# Shaping a nanobody interface on a CsbD-like domain protein

The target is the CsbD-like domain-containing protein from Lacipirellulaceae.

Target sequence: MSWDQIKREWAFVCQRVLLTWGKLSEDDLAFIGGDRARFIDLYEQRYGGGKARAGERIDEFAMRLTSRPQNMDRAACR

Starting nanobody: DVQLQASGGGSVQAGGSLRLSCVASQNNLSNFVMGWYRQVPGSQRERVALILGDSASYAGSVEGRFTISRDNAKNSIYLQMNNLKPEDSAVYYCRAGYTKSYWGQGTQVTVSS

Predicted complex (target, then binder):
Amino acid sequence: MSWDQIKREWAFVCQRVLLTWGKLSEDDLAFIGGDRARFIDLYEQRYGGGKARAGERIDEFAMRLTSRPQNMDRAACR
Amino acid sequence: DVQLQASGGGSVQAGGSLRLSCVASQNNLSNFVMGWYRQVPGSQRERVALILGDSASYAGSVEGRFTISRDNAKNSIYLQMNNLKPEDSAVYYCRAGYTKSYWGQGTQVTVSS
Repeated sequence: MSWDQIKREWAFVCQRVLLTWGKLSEDDLAFIGGDRARFIDLYEQRYGGGKARAGERIDEFAMRLTSRPQNMDRAACR
Repeated sequence: DVQLQASGGGSVQAGGSLRLSCVASQNNLSNFVMGWYRQVPGSQRERVALILGDSASYAGSVEGRFTISRDNAKNSIYLQMNNLKPEDSAVYYCRAGYTKSYWGQGTQVTVSS
């Protein structure tokens, strides 16, 4: 998915983020709001390793995402 | 456990300004996402503004009018609310979240036409 799609579909993407990274909370995801720069900042705060590495991990995740195929039952990132 | 005390609410006419404060009972909250939510009776709480370190995130309805800030020396966050609208009337709640999350008491903001 592109970052524009991720921002628009953040309620869906949040569920996948929570399943992927156990150190990220719902409050963290609400802060990110689908913004790549904020995602990098938060990832670095929780996992360390520098912004370049964080960007690589986050972009790999974005590339593996499929488009949302169906309705979400509830928002994970309120 | 973290205790949060919100203050600074009140009544103001549309176009006016208010500044909310939230004081935490403990220091060393640098890892917490902190911020403000608001609630109108009969509705769910909605996100207004969040802060982590030097970075802030805003709801679209308040962006450009509200500014969140953090003073670590005072264990406090603030919400500067400018150009207030009647739609901004709500009870405002402070929240701090990390591995656990904590709510403060609400402070009422009322904006008259």

Every structure and every verdict on binding below is the product of computer prediction, not laboratory measurement. Residues are numbered sequentially along each chain.

## CDR2 and CDR3 near Phe31 and Asp27

The first mutant combines two mutations in the nanobody, Ser55 to Gly in CDR2 and Gly97 to Gln in CDR3. In the starting design, Ser55 rests against the target's Phe31 and hydrogen-bonds to its Asp41, while Gly97 only grazes the target's Asp27. Predicted binding is strongly reduced, and the starting design remains the best design so far. The model finds no dependable placement for the mutant, so its new contacts can't be read. Glycine has no side chain with which to replace serine's hydroxyl, which may be part of the problem, but the two mutations can't be separated here.

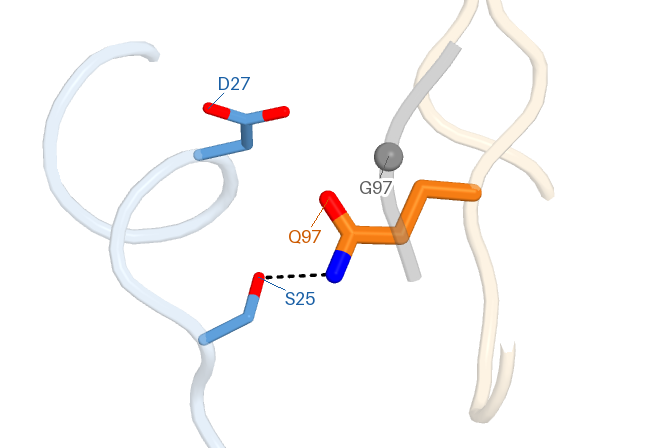
Close-up of Gly97 to Gln near the target's Ser25 and Asp27, with the old side chain in gray, the new one in orange and the target's residues in blue. Dashes in these pictures mark polar contacts in a single prediction; the description keeps to bonds found in a majority of the models.

The second mutant carries Leu52 to Val in CDR2 and Gly97 to His in CDR3. Leu52 packs against Phe31 and Leu42 of the target, a greasy pairing, and Gly97 again has only its light touch on Asp27. Computed binding goes down by a wide margin, so neither mutation is kept. Once more the predicted pose is too uncertain to describe. Valine is hydrophobic like leucine but smaller, so it probably covers less of the target's nonpolar surface. How much of the loss belongs to His97 is unknown.

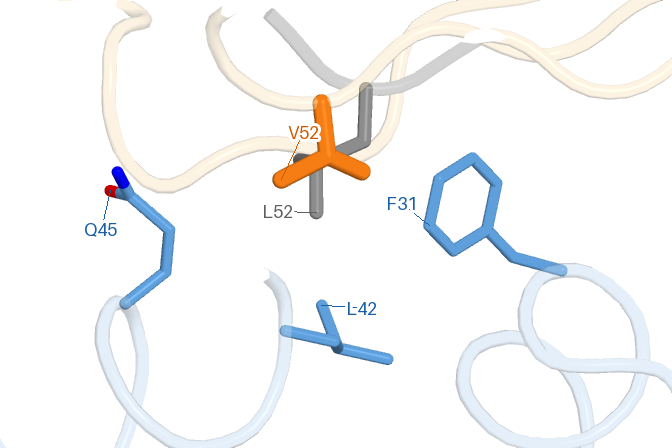
Close-up of Leu52 to Val, with the target's Phe31, Leu42 and Gln45.

The next mutant joins Ile51 to Thr in CDR2 with Tyr98 to Trp in CDR3. Ile51 makes only slight contact with the target's Phe31. Tyr98 does more, lying against the target's Arg46. The pair is expected to reduce affinity greatly, and the best design so far is unchanged. No trustworthy arrangement emerges for either new residue. Tryptophan is aromatic like tyrosine but bulkier, and threonine is more polar than isoleucine. Either change could be unwelcome, and the contacts don't say which matters.

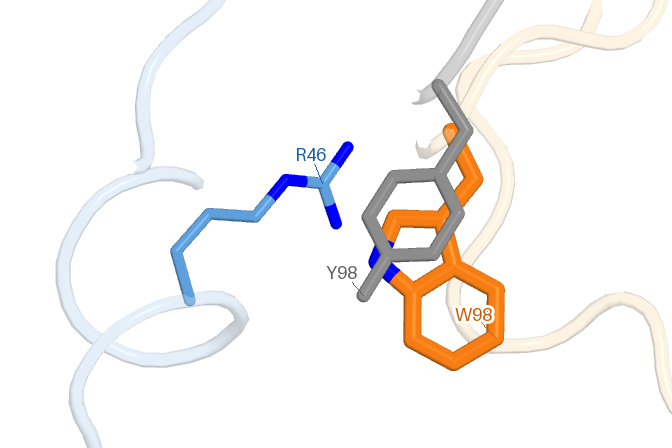
Close-up of Tyr98 to Trp beside the target's Arg46.

## Val33 and its neighbors in CDR2

Here a single mutation is made in CDR1: Val33 to Glu. Val33 packs against the target's Asp27 and Phe31, so it meets both an acidic residue and an aromatic one. Predicted binding is much reduced, and Val33 stays. The mutant has no reliable predicted pose. The likely reason is charge: glutamate brings a negative group to a spot beside the target's negative Asp27, where like charges repel, and it gives up a nonpolar side chain next to Phe31.

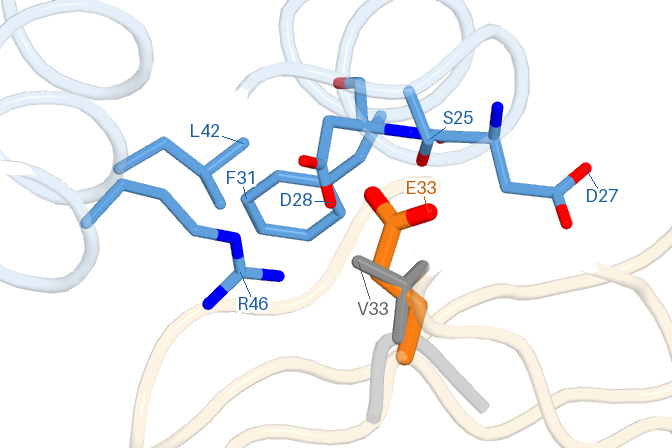
Close-up of Val33 to Glu, with the target's Ser25, Asp27, Asp28, Phe31, Leu42 and Arg46.

Two adjacent CDR2 residues change in the following mutant, Ala56 to Thr and Ser57 to Asp. Ala56 lightly touches the target's Phe31 and Arg38, and Ser57 packs against the same two residues. Computed binding goes down, though less drastically than for the mutants before it, and both original residues are retained. The prediction gives no firm position for Thr56 or Asp57. An aspartate near Arg38 might have been attractive on charge alone, so the contacts leave this result unexplained.

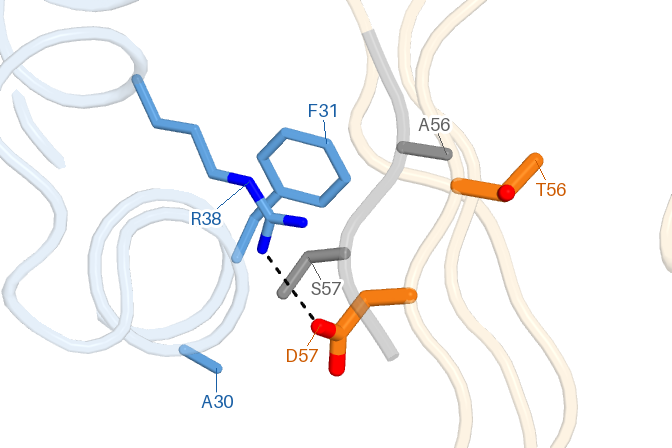
Close-up of Ser57 to Asp and Ala56 to Thr, with the target's Ala30, Phe31 and Arg38.

Ala56 is then mutated by itself, to Leu. The starting point is the same: a small side chain in slight contact with the target's Phe31 and Arg38. This mutant is expected to have far lower affinity, and Ala56 is kept. Its pose can't be trusted in detail. Leucine adds hydrophobic surface that could in principle suit Phe31, so size is the more plausible culprit, with the larger side chain perhaps not fitting where alanine does.

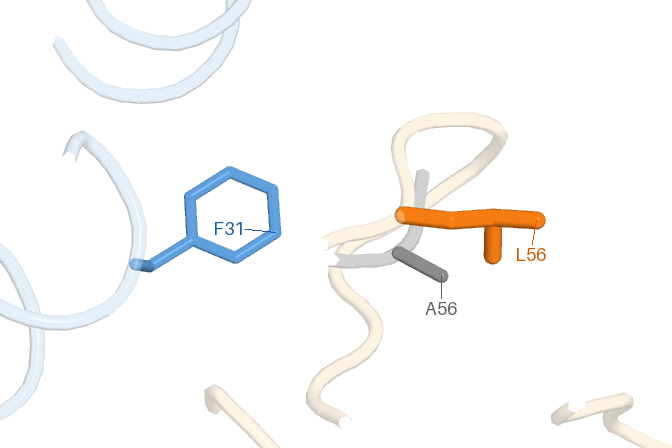
Close-up of Ala56 to Leu beside the target's Phe31.

Back in CDR1, Val33 to Ala tests a smaller hydrophobic residue where valine packs against the target's Asp27 and Phe31. Predicted binding falls sharply, and valine remains in the best design so far. Again the model offers no settled pose. Alanine keeps the nonpolar character but loses bulk, which suggests that this position needs valine's size as well as its lack of charge.

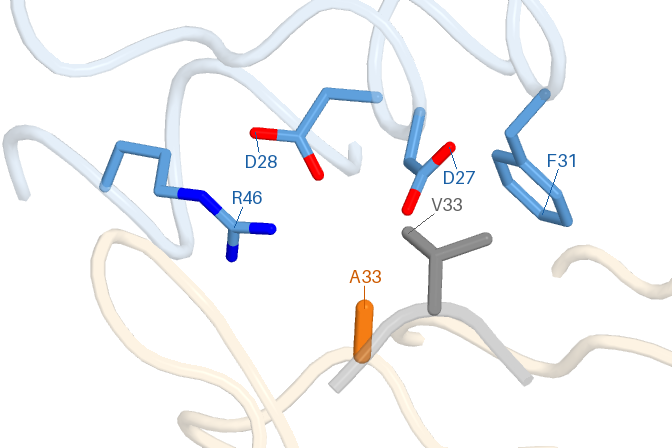
Close-up of Val33 to Ala, with the target's Asp27, Asp28, Phe31 and Arg46.

## Ser57, Arg95 and Leu50

This mutant pairs Ser57 to Gly in CDR2 with Ser101 to Arg in CDR3. Ser57 packs against the target's Phe31 and Arg38; Ser101 hydrogen-bonds to the target's Asp27. Computed binding is reduced, and neither mutation is carried forward. This time the pose can be read: Gly57 merely brushes Arg38, and Arg101 has just a slight contact with Asp27 in place of the hydrogen bond. The weaker contacts at both positions fit the result, but the mutant can't assign the loss to one of them.

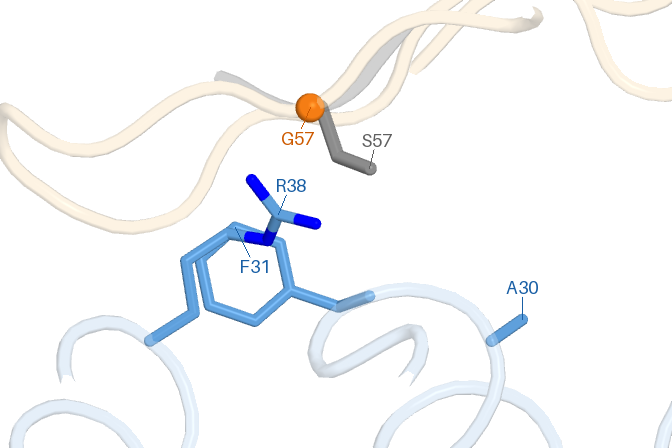
Close-up of Ser57 to Gly, with the target's Ala30, Phe31 and Arg38.

Next come Ser30 to Asn in CDR1 and Arg95 to Lys in CDR3. Ser30 is only in glancing contact with the target's Gln45, whereas Arg95 forms a salt bridge with Asp27. The double mutant is expected to bind less well, so Ser30 and Arg95 both stay. No clear picture of the new contacts is available. Lysine preserves the positive charge that Asp27 would favor, but it has a different shape and fewer hydrogen-bonding options than arginine. That may matter, although Asn30 could also contribute.

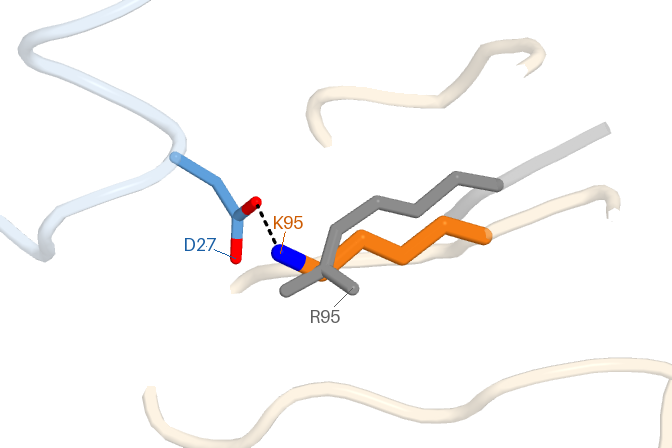
Close-up of Arg95 to Lys beside the target's Asp27.

In CDR2, Leu50 to Asn is tried alone. Leu50 packs against the target's Ala30 and Phe31, both nonpolar. Predicted binding is greatly reduced, and the best design so far keeps its leucine. The mutant's placement is too uncertain for its contacts to be listed. Polarity offers a simple explanation: asparagine's amide is a poor substitute for a hydrophobic side chain against alanine and phenylalanine.

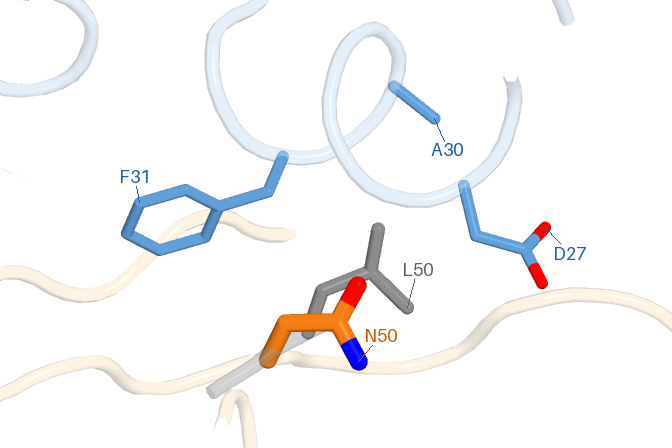
Close-up of Leu50 to Asn, with the target's Asp27, Ala30 and Phe31.

Position 57 returns with a single mutation, Ser57 to Ala. The serine packs against the target's Phe31 and Arg38 without a listed hydrogen bond to either. Predicted binding is improved, and this mutant becomes the best design so far, with Ala57 carried forward. Ala57 still packs against Arg38, though no longer against Phe31, and the binder's Leu52 now also packs against the target's Gln45. Perhaps a small nonpolar side chain suits this spot better because it leaves no hydroxyl without a partner.

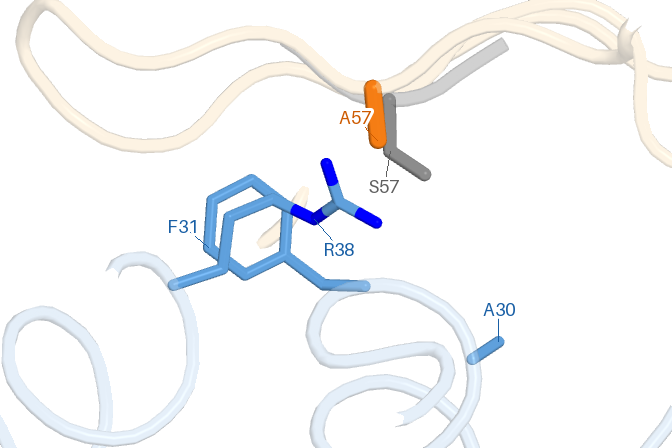
Close-up of Ser57 to Ala, with the target's Ala30, Phe31 and Arg38.

## CDR3 beside Asp27 and Arg46

With Ala57 in place, Tyr98 to Gly is made alone in CDR3. The tyrosine packs against the target's Arg46. Computed binding goes down, and Tyr98 is kept. Gly98 has only faint contact with the target's Ser25 and Asp27. Elsewhere, the binder's Arg47 gains packing against Ala30, while Leu52 loses its packing against Gln45 and Ser55 loses its hydrogen bond to Asp41. Removing the large aromatic side chain that covers Arg46 is the probable cause.

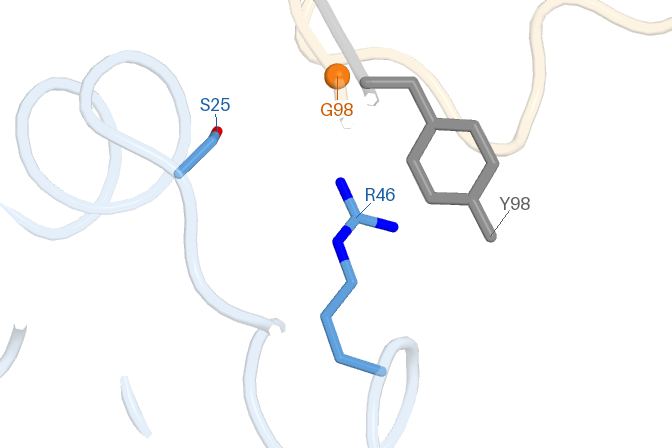
Close-up of Tyr98 to Gly, with the target's Ser25 and Arg46.

One residue earlier, Gly97 to Ser is also tested by itself. In the best design so far, Gly97 lightly touches the target's Asp27 and Arg46. The mutation is expected to reduce affinity, and the glycine remains. Yet the new serine looks well occupied: it hydrogen-bonds to Asp27 and packs against it, and the binder's Arg47 packs against Ala30. On the other side of the ledger, Val33 no longer packs against Asp27. Whether that loss outweighs the gains is uncertain, since the contacts alone don't settle it.

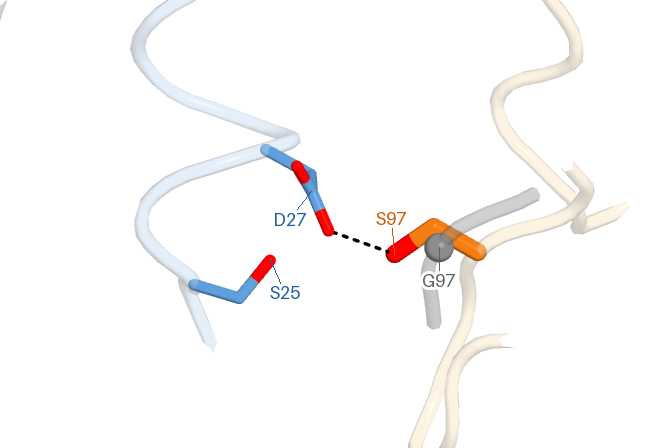
Close-up of Gly97 to Ser, with the target's Ser25 and Asp27.

Tyr98 to Gly appears again, now together with Ala56 to Gly in CDR2. Ala56 has its slight contact with the target's Phe31 and Arg38, and Tyr98 packs against Arg46. Predicted binding is reduced, and both mutations are dropped. Gly56 touches the same residues as lightly as alanine did, while Gly98 just skims Ser25 and Asp27. Val33 now packs against Asp28, and Ala57 trades Arg38 for Phe31. The hydrogen bonds from Ser30's backbone to Gln45 and from Ser55 to Asp41 disappear. Losing the tyrosine's aromatic bulk is again a reasonable suspect, with any effect of Gly56 unresolved.

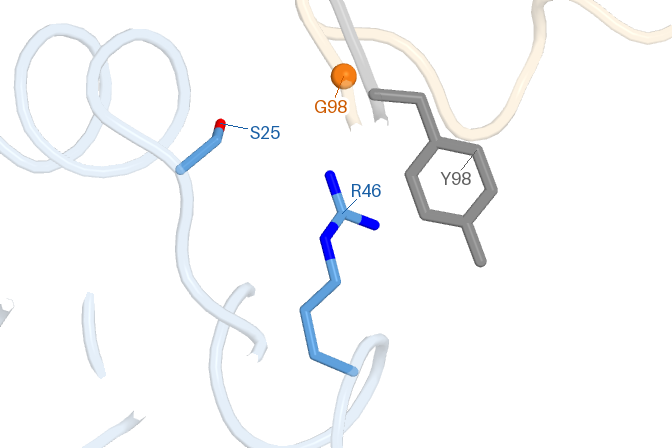
Close-up of Tyr98 to Gly in the mutant that also carries Ala56 to Gly, with the target's Ser25 and Arg46.

## CDR1 and position 52 around Gln45

Asn31 to Gly is a lone mutation in CDR1. Asn31 hydrogen-bonds to the target's Gln45, and its backbone makes another hydrogen bond, to Arg46. Predicted binding is essentially unchanged, and the best design so far keeps Asn31. Gly31 retains the backbone hydrogen bond to Arg46 but not the bond to Gln45, and the neighboring Ser30 loses its own backbone hydrogen bond to Gln45. It seems that these contacts with Gln45 contribute little to the predicted result, perhaps because polar groups there can be satisfied by water instead.

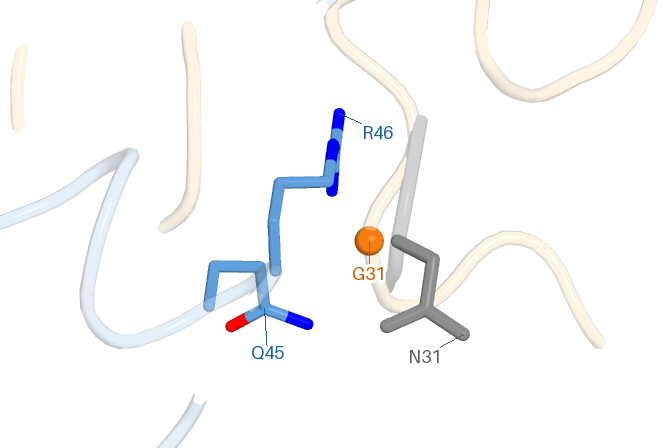
Close-up of Asn31 to Gly, with the target's Gln45 and Arg46.

The following mutant combines Ser30 to Gly in CDR1 with Leu52 to Phe in CDR2. Ser30 offers a backbone hydrogen bond to the target's Gln45, and Leu52 packs against Phe31, Leu42 and Gln45. Computed binding goes up, making this the best design so far; Gly30 and Phe52 are both carried forward. Gly30 has no lasting contact with the target. Phe52 keeps all of leucine's partners and adds Asp41. Ala57 now packs against Phe31 rather than Arg38, and Ser55 is left with only light contact with Phe31 and Asp41. The larger aromatic surface of Phe52 may well help, though Gly30's share remains unknown.

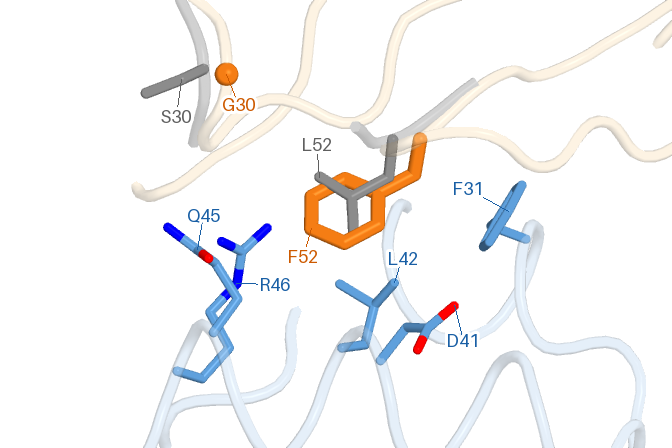
Close-up of Leu52 to Phe and Ser30 to Gly, with the target's Phe31, Asp41, Leu42, Gln45 and Arg46.

## CDR2 and CDR3 around the new Phe52

On this updated background, Ser55 to Glu in CDR2 is combined with Gly97 to Ser in CDR3. Ser55 now barely contacts the target's Phe31 and Asp41, and Gly97 lightly meets Asp27 and Arg46. The mutant is predicted to bind far less well, so both mutations are left behind. Its contacts look busy all the same. Glu55 packs against Phe31 and forms a salt bridge with Arg38, Ser97 hydrogen-bonds to and packs against Asp27, and the binder's Asn31, Tyr37 and Arg47 gain contacts as well. Against that, Val33 loses Phe31, Phe52 loses Asp41, and Ser101 loses its hydrogen bond to Asp27. One possibility is that a negative Glu55 is poorly placed near the target's negative Asp41, but the contacts don't fully explain so large a drop.

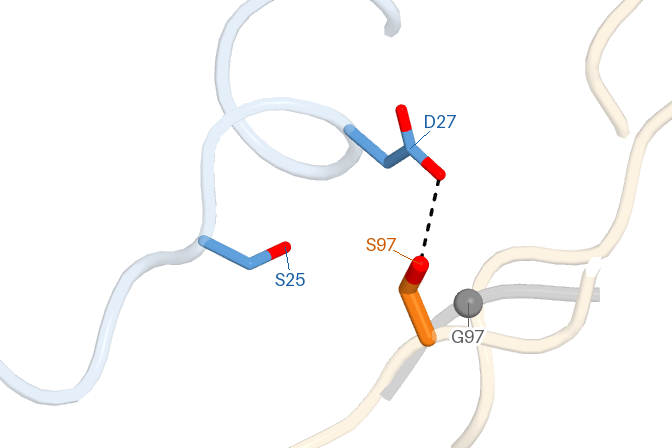
Close-up of Gly97 to Ser in the mutant that also carries Ser55 to Glu, with the target's Ser25 and Asp27.

Two neighboring CDR2 residues then become aromatic: Leu50 to Phe and Ile51 to Phe. Leu50 packs against the target's Ala30 and Phe31, and Ile51 makes slight contact with Phe31. Predicted binding is strongly reduced, and leucine and isoleucine both stay. There is no credible pose from which to read new contacts. Phenylalanine is hydrophobic too, so polarity is not the issue; the extra bulk of two aromatic rings may simply be too much, though which one does the harm can't be told.

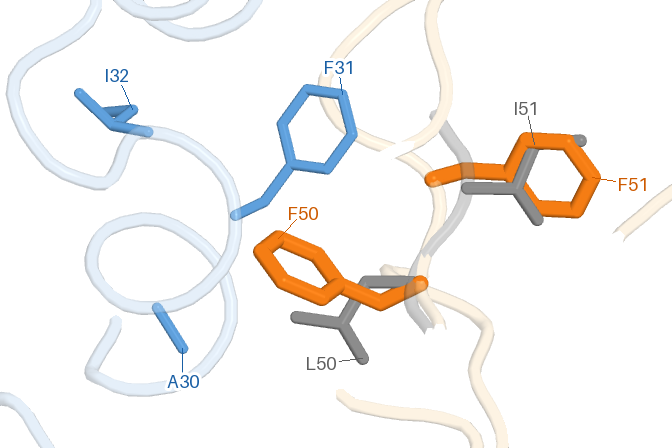
Close-up of Leu50 to Phe and Ile51 to Phe, laid onto the earlier design's pose, with the target's Ala30, Phe31 and Ile32.

Ser55 to Glu also occurs alongside Tyr98 to Gly. As before, Ser55 has only light contact with the target's Phe31 and Asp41, and Tyr98 packs against Arg46. The combination is expected to reduce affinity, and neither mutation enters the best design so far. Glu55 again makes a salt bridge with the target's Arg38, while Gly98 barely reaches Ser25 and Arg46. The new salt bridge evidently doesn't rescue the prediction, and the lost aromatic packing on Arg46 is a likely contributor.

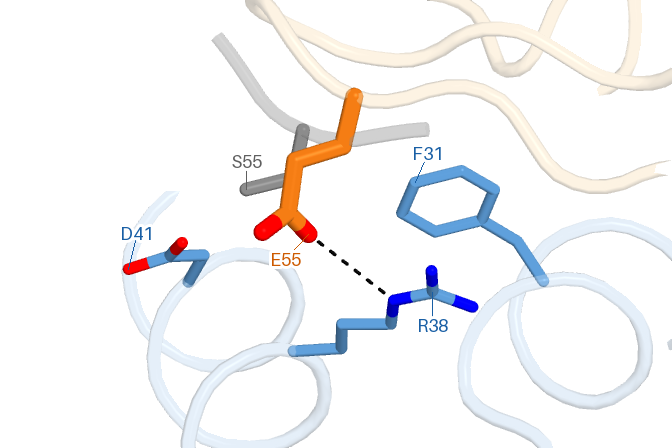
Close-up of Ser55 to Glu, with the target's Phe31, Arg38 and Asp41.

The best design overall is therefore the nanobody with Ser30 to Gly, Leu52 to Phe and Ser57 to Ala. Its predicted binding is far better than the starting design's, and its modelled interface is held with moderate confidence.

Final nanobody: DVQLQASGGGSVQAGGSLRLSCVASQNNLGNFVMGWYRQVPGSQRERVALIFGDSAAYAGSVEGRFTISRDNAKNSIYLQMNNLKPEDSAVYYCRAGYTKSYWGQGTQVTVSS

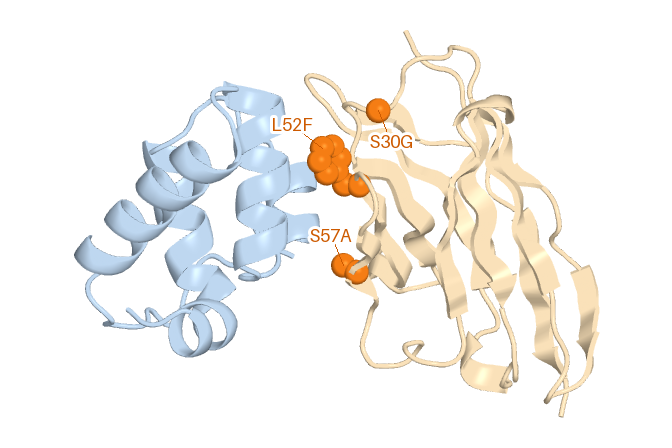
The whole final complex, with the target in pale blue, the binder in pale orange and the side chains that differ from the start as orange spheres.

## What this target wants from a binder

The predictions favor a hydrophobic center around the target's Phe31. Val33 and Leu50 appear to serve it best as they are: smaller or charged replacements for Val33 and a polar one for Leu50 all fare much worse, and phenylalanine at 50 also does, though only alongside a change at 51. Position 52 seems to prefer a large nonpolar side chain, with phenylalanine favored over leucine, subject to the doubt left by its companion Gly30. Small residues suit the neighboring stretch: alanine at 56 rather than leucine, and alanine at 57 rather than serine.

Around this center, charge and aromaticity matter. The target's acidic Asp27 is matched by Arg95, and lysine looks like a weaker choice, although it was tested only with Asn30. Tyr98 should keep its aromatic cover over Arg46, since every mutant lacking it is predicted to be worse. Gly97 is best left alone, even though serine there gains a hydrogen bond. The side chain of Asn31 appears dispensable, which makes that position a freer place to explore.

The predictions advise against negative charge at position 33, extra bulk at 56, and glutamate at 55, where a salt bridge to Arg38 accompanies reduced binding in both mutants, each with a second mutation. The broader lesson is that a new contact is not the same as a better interface: what it displaces counts too.